# Sequence Variants of a Minibinder Against a Response Regulatory Domain

The target was a response regulatory domain-containing protein.

Target sequence: MSEVPLTAVVDDDEAIREAVQSLIRSAGFRAETFPSAEDFWHAGHLQDTACLIVDVRMPRISGLEFQRQLTAANCPIPLIFITAHGDAEMRARALRAGAVAFLDQPFSDEILLRAAHAALQSSRRGV

Starting binder sequence: WPPARRRRQREVIDELMPALSVFMDLKAYGFTHGVEGEPENRRQVRDAQARARALAREVDEVYA

Computed backbone of the complex, before any changes:
Amino acid sequence: MSEVPLTAVVDDDEAIREAVQSLIRSAGFRAETFPSAEDFWHAGHLQDTACLIVDVRMPRISGLEFQRQLTAANCPIPLIFITAHGDAEMRARALRAGAVAFLDQPFSDEILLRAAHAALQSSRRGV
Amino acid sequence: WPPARRRRQREVIDELMPALSVFMDLKAYGFTHGVEGEPENRRQVRDAQARARALAREVDEVYA
């Protein structure tokens, strides 16, 4: 039986982590949350993580820095950014670096789930 | 999936998304205007956070 792919939610806000996790799970997908990029790295989920949903503005390691770290480590996990503080420059940088989507507030649950579905499908085929 | 369960789940998510947006906006306002420590901002953020968390848990309950 194939291992169920993981959607990892990385955000320093507990309420946002919980809300996004609940949304992903409501679509029938596995989701786990991490309060920082550091915690995600320490958890050792690189092999089973097929989609990342990441806040752009986090203390210490920002979402964009986390994206750079993933690229440097040759970890091609599809990444979706979420933010209330996004601007056009951040969006452009994230997408140029290969992000699957950049979701600025307000965004619908439909858009988030569609992006996650596409990422999960791409990750499985890319391996 | 039973239609009634999908309909209830949709209803809760429709409440969650605006509640989450309000929470994120209030946090952004407090940060941008330097009022994160003020009692009224803290109360507003706490109340919005609590509402978003309650709705997220309700999504979990409908799904489970």
């Amino acid at each position: 039986m194939s291992e169920v792919p993981l959607t990892a939610v990385v955000d320093d806000d507990e309420a946002i982590r919980e809300a996004v996790q609940s949304l992903i799970r409501s679509a029938g997908f596995r989701a786990e949350t991490f309060p920082s990029a550091e915690d995600f790295w320490h958890a050792g989920h690189l092999q089973d993580t097929a989609c990342l949903i990441v806040d752009v503005r986090m203390p210490r390691i920002s979402g964009l820095e986390f994206q750079r770290q993933l690229t440097a480590a040759n970890c091609p996990i599809p990444l979706i950014f979420i933010t209330a503080h996004g601007d056009a420059e951040m969006r452009a940088r994230a997408l140029r670096a290969g992000a699957v989507a950049f979701l600025d507030q307000p965004f619908s649950d439909e858009i988030l789930l569609r992006a996650a579905h596409a990422a999960l499908q791409s990750s499985r085929r890319g391996v | 999936w039973p239609p009634a369960r999908r309909r209830r789940q949709r209803e809760v998510i429709d409440e969650l998304m605006p509640a989450l947006s309000v929470f994120m906006d209030l946090k952004a306002y407090g940060f941008t205007h330097g009022v994160e420590g003020e009692p009224e901002n803290r109360r507003q953020v706490r109340d919005a956070q609590a509402r978003a968390r309650a709705l997220a848990r309700e999504v979990d309950e409908v799904y489970a």

All structures and binding outcomes described here were predicted by computation rather than measured.

## 1. M17R and R57L

The variant carrying M17R and R57L was predicted to come out far behind its parent, the best design so far and here the starting sequence. In the parent, M17 on the binder's first helix lay against target L23, F107, S108 and D109, while binder R57 on the second helix had no stable partner. The variant could not be placed reliably on the target and was dropped. A charge at position 17 may have suited its partly hydrophobic surroundings poorly, although the two mutations were not separated.

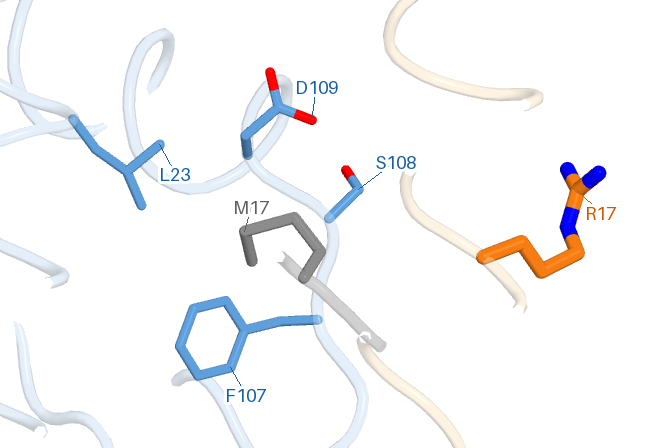
M17R overlaid on the parent's pose, with the old side chain in gray, the new one in orange and target L23, F107, S108 and D109 in blue. Here and below, any dashes link polar atoms that lie close in one sampled model; the description keeps to bonds found in a majority of the models.

## 2. M17F and R57F

With M17F and R57F introduced, the parent was expected to remain the better binder by far, and it was retained. Again no dependable binding geometry emerged. Phenylalanine preserved the hydrophobic character of position 17, but its rigid ring may not have fitted where flexible methionine had lain between target L23 and F107. A contribution from R57F could not be excluded.

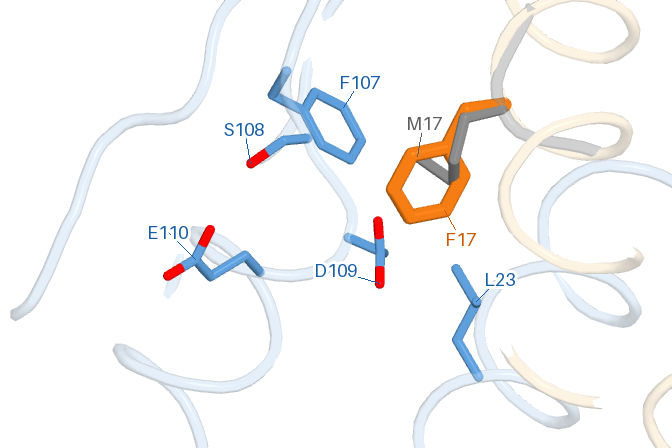
M17F overlaid on the parent's pose, with target L23, F107, S108, D109 and E110.

## 3. F23M and F31R

In comparison with the parent, the binder carrying F23M and F31R showed a large gain in predicted affinity and became the new parent. On the first helix, M23 kept the contacts of F23 with target A15 and I16 but gave up that with D13. Binder F31 had made no lasting contact, whereas R31 formed a salt bridge with target D12 and a hydrogen bond to the backbone of target R57. Binder K27 also gained a salt bridge to D12, and nearby hydrophobic contacts shifted. Adding a cation beside this acidic loop and withdrawing an aromatic ring from it could both have helped.

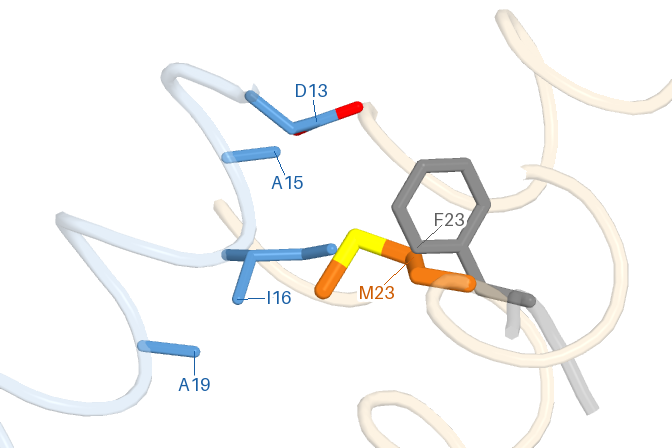
F23M with target D13, A15, I16 and A19.

## 4. M17G and S21E

M17G and S21E were evaluated together for their effect on binding, and the prediction was strongly unfavorable. Without a side chain, G17 only grazed target D109 and no longer reached L23, F107 or S108. Binder R10 and I13 also lost their hold on this region. One turn along the helix, E21 replaced the hydrogen bond from S21 to target Q105 with packing and a backbone hydrogen bond at F107. The emptied methionine site was a plausible cause, though not an isolated one, and neither mutation was kept.

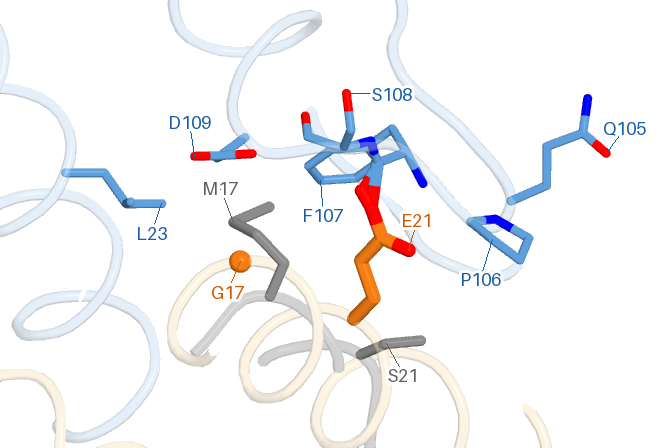
S21E and M17G with target L23, Q105, P106, F107, S108 and D109.

## 5. S21E and R53E

When the variant with S21E and R53E was compared with the parent, its modelled binding was judged far worse, and it was discarded. Binder R53, on the second helix, had rested against target E14 and A15 and formed salt bridges with E14 and E18. No reliable complex was obtained for the variant, but a glutamate facing two others would probably have been repelled. S21E, shared with the previous variant, may also have been costly.

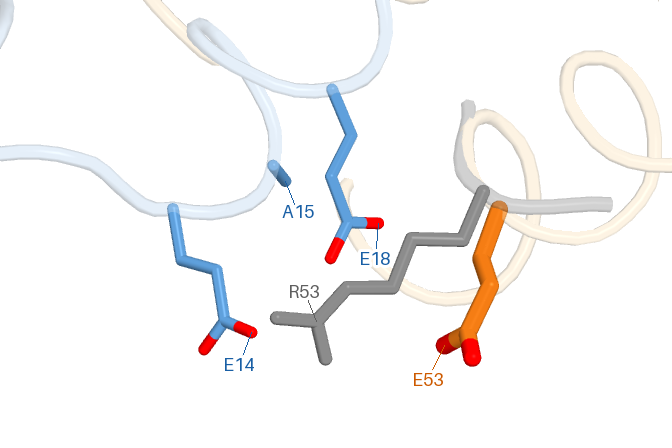
R53E overlaid on the parent's pose, with target E14, A15 and E18.

## 6. K27G

K27G was predicted to fall behind the parent and was not adopted. Binder K27 had reached from the first helix into a cluster of target aspartates, forming salt bridges with D11, D12 and D55. Glycine made no consistent contact in its place. The loss suggested that this acidic site favored a long cationic side chain, although glycine may also have destabilized the helix.

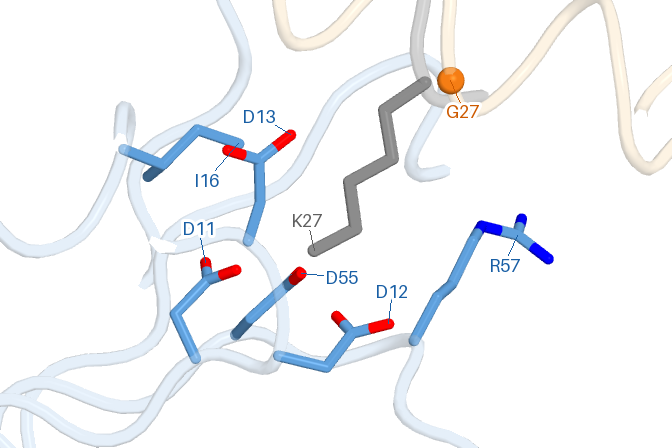
K27G with target D11, D12, D13, I16, D55 and R57.

## 7. A56D

With A56D in place, the parent was expected to be much the stronger binder, so alanine stayed. Binder A56 had sat close enough to target S22 for a backbone hydrogen bond, whereas D56 only brushed S22 and R25. Further along the second helix, binder Q49 lost its hydrogen bond to target D13, and R53 separated from target E14. A larger, charged residue at this close approach probably disturbed the seating of the helix.

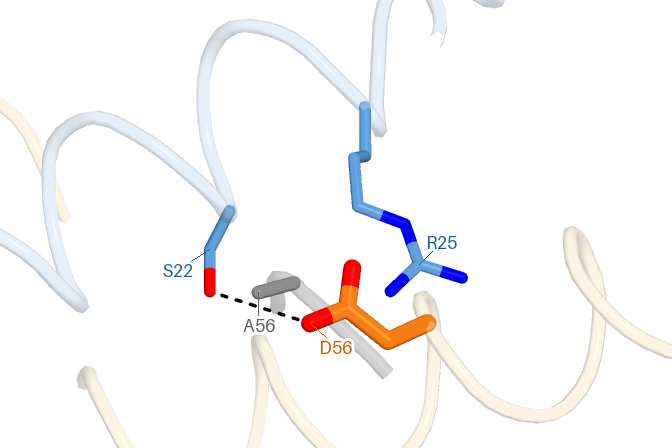
A56D, with the parent overlaid on the variant's pose, beside target S22 and R25.

## 8. R31H and R53Q

Relative to the parent, the binder carrying R31H and R53Q showed essentially no change in computed affinity, and the parent was kept. H31 lost the salt bridge to target D12 and scarcely reached target R57. Q53 stayed against target A15 and exchanged two salt bridges for a hydrogen bond to E18, while binder L16 regained contact with target L23. Neither arginine therefore appeared indispensable, though opposing effects of the two mutations could have cancelled.

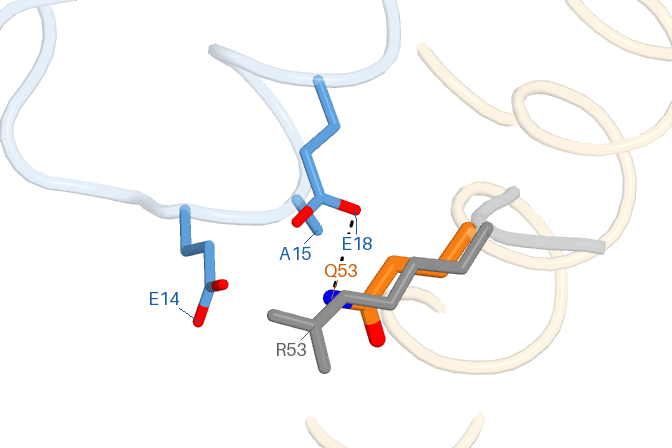
R53Q with target E14, A15 and E18.

## 9. V59L

V59L was assessed for its effect on binding, and the prediction was favorable. Near the end of the binder's second helix, V59 had touched only target S22. L59 kept that contact and extended to S26, one turn further along the target helix. The longer side chain probably covered this surface more fully, and leucine's greater helix propensity may have added to the benefit. The variant became the parent.

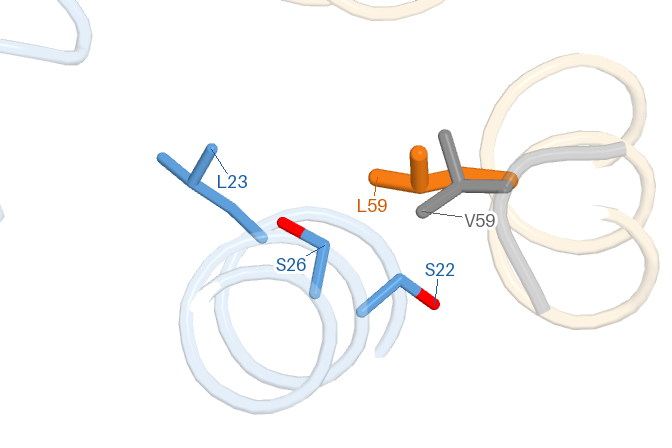
V59L with target S22, L23 and S26.

## 10. Q49F

Set against the parent, the Q49F variant was judged far worse in predicted binding and was rejected. Binder Q49, on the second helix, had formed a hydrogen bond with target D13 while lying against A15. F49 contacted E14 and A15 but could not supply that bond. Replacing a polar amide with a bulky nonpolar ring beside acidic residues was the likely penalty.

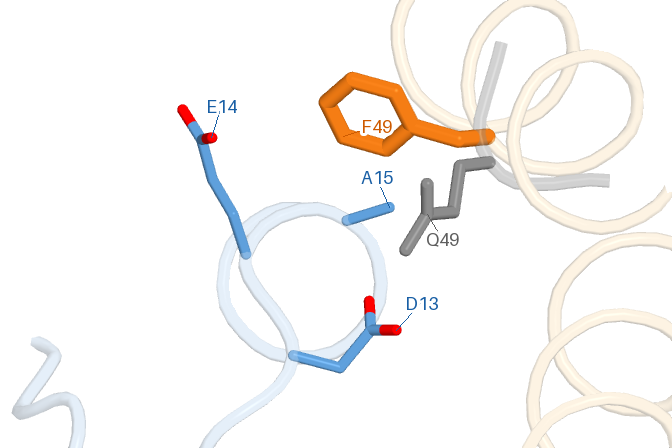
Q49F with target D13, E14 and A15.

## 11. Q9N

Q9N was predicted to trail the parent, and glutamine was retained. Early in the binder's first helix, Q9 had formed a hydrogen bond to the backbone of target S26, whereas N9 found no stable partner. Because asparagine carries the same amide on a side chain one methylene shorter, the difference was probably one of reach.

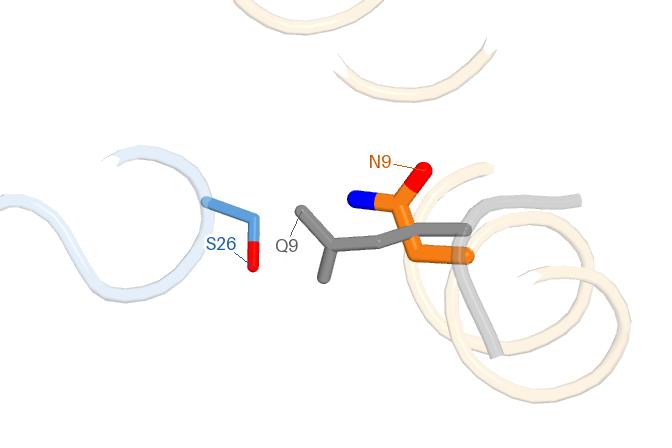
Q9N with target S26.

## 12. R53T and D60T

With R53T and D60T introduced, the parent was expected to remain the better binder, and neither was carried forward. T53 lost the salt bridges to target E14 and E18, leaving only marginal contact with A15 and E18, and T60 lost the hydrogen bond to target S22. Binder K27 also shifted from target D11 and D12 toward D13. Short, β-branched threonine may have served either site poorly. At position 53 it lacked even the hydrogen bond that glutamine had made.

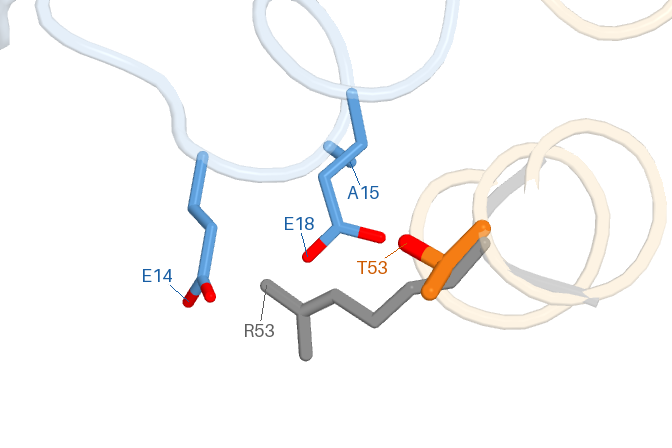
R53T with target E14, A15 and E18.

## 13. K27Y

Compared with the parent, the binder carrying K27Y showed a large loss of predicted affinity and was set aside. Y27 lay against target D13 and I16 and formed a hydrogen bond with D13, but the salt bridges to D11, D12 and D55 disappeared. Binder A28 also lost target A84, and R31 lost target D12 and R57. Like glycine, tyrosine removed the positive charge, and its bulk may additionally have pushed this end of the helix away.

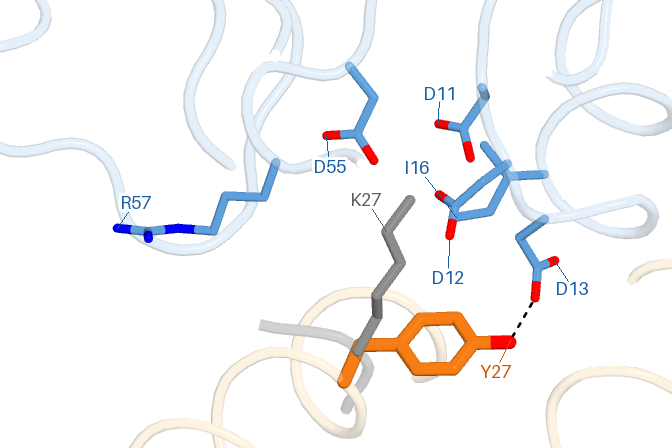
K27Y with target D11, D12, D13, I16, D55 and R57.

## 14. Y63S

Y63S was examined for its effect on binding, and the computed verdict was favorable, making this variant the parent. At the binder's C-terminal end, Y63 had leaned on target R25 and S26, whereas S63 touched only S26. The contacts did not explain the gain, since no new interaction appeared.

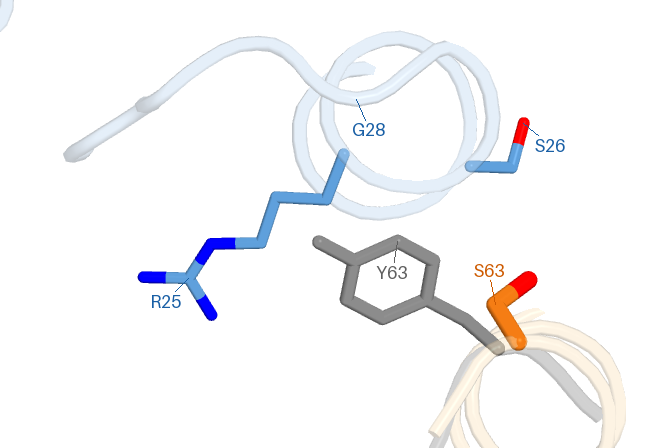
Y63S with target R25, S26 and G28.

## 15. T32D

The T32D variant was weighed against the parent, and its predicted binding was judged about equivalent. On the first helix, binder T32 had only skimmed target R57, while D32 formed a salt bridge with it. The cost of desolvating the two charges may have offset their attraction. The parent was unchanged.

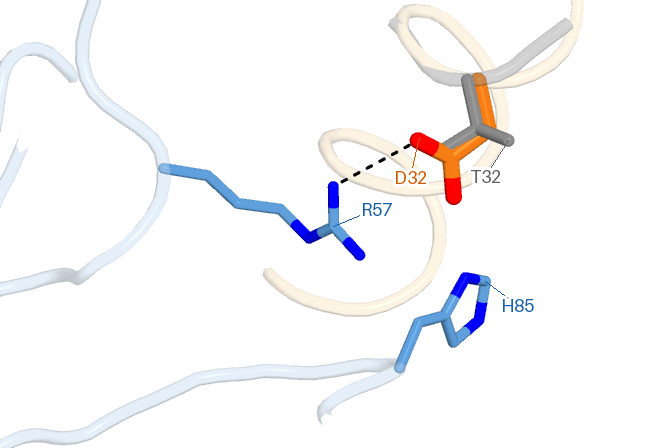
T32D with target R57 and H85.

## 16. A52V

A52V was predicted to finish roughly level with the parent and was not retained. Binder A52, on the second helix, had made no persistent contact, whereas V52 reached target A15. Meanwhile, binder L20 moved from target V20 to A19, M24 from target I82 to A84, and K27 from target D11 to D13. The extra bulk seemed to redistribute contacts without improving the overall fit.

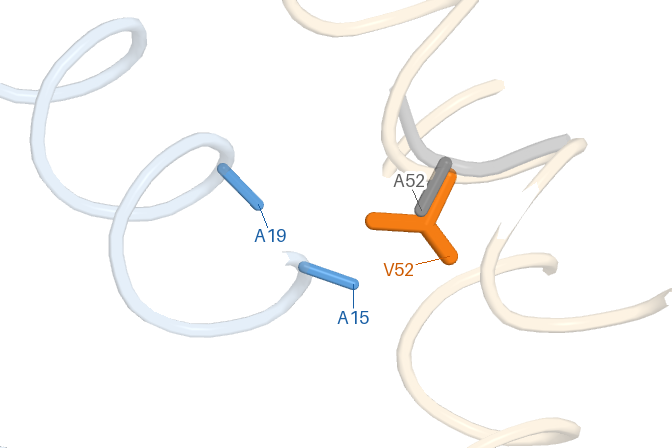
A52V with target A15 and A19.

## 17. W1M and M23L

With W1M and M23L together, the variant was expected to outperform the parent as a binder, and both were kept. The binder's N-terminal residue had no stable target contact in either form. Binder L23 lay against target A15 and I16, as M23 had, while K27 exchanged target D11 and D55 for D13, and binder D14 came near the like-charged target D109. Leucine may have filled the same site with less conformational freedom to lose, but the contacts gave no clear explanation and neither mutation was tested alone.

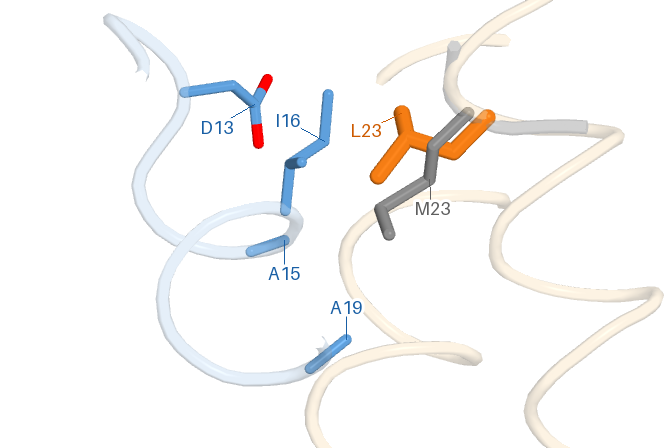
M23L with target D13, A15, I16 and A19.

## The resulting design and the target's preferences

The best design carried W1M, F23L, F31R, V59L and Y63S and was predicted to bind far better than the starting sequence.

Final binder sequence: MPPARRRRQREVIDELMPALSVLMDLKAYGRTHGVEGEPENRRQVRDAQARARALARELDEVSA

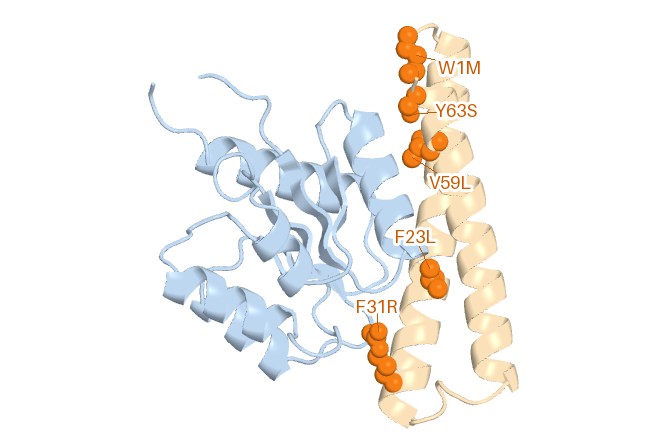
The final complex, with the target in pale blue, the binder in pale orange and the side chains that differ from the start as orange spheres.

The predictions favored a first helix with an aliphatic face: binder I13 and M17 against target L23, with M17 also reaching F107, and binder L20, L23 and M24 around target I16. Beside this face, they favored lysine at position 27 for the target's aspartate cluster. Binder R31 also engaged that cluster, although the evidence that it was needed was weaker.

Elsewhere on the binder, the predictions favored hydrogen-bonding glutamines at positions 9 and 49, a small alanine at 56, leucine at 59 and serine over tyrosine at 63. Paired mutations pointed less firmly to a long polar or cationic residue at 53 and to aspartate at 60.

They argued against removing the charge at 27, shortening residue 9, or placing an aromatic ring at 49 or an aspartate at 56. Every variant that replaced M17, or put glutamate at 21 or 53, was also predicted to bind far worse, though always with a second mutation present.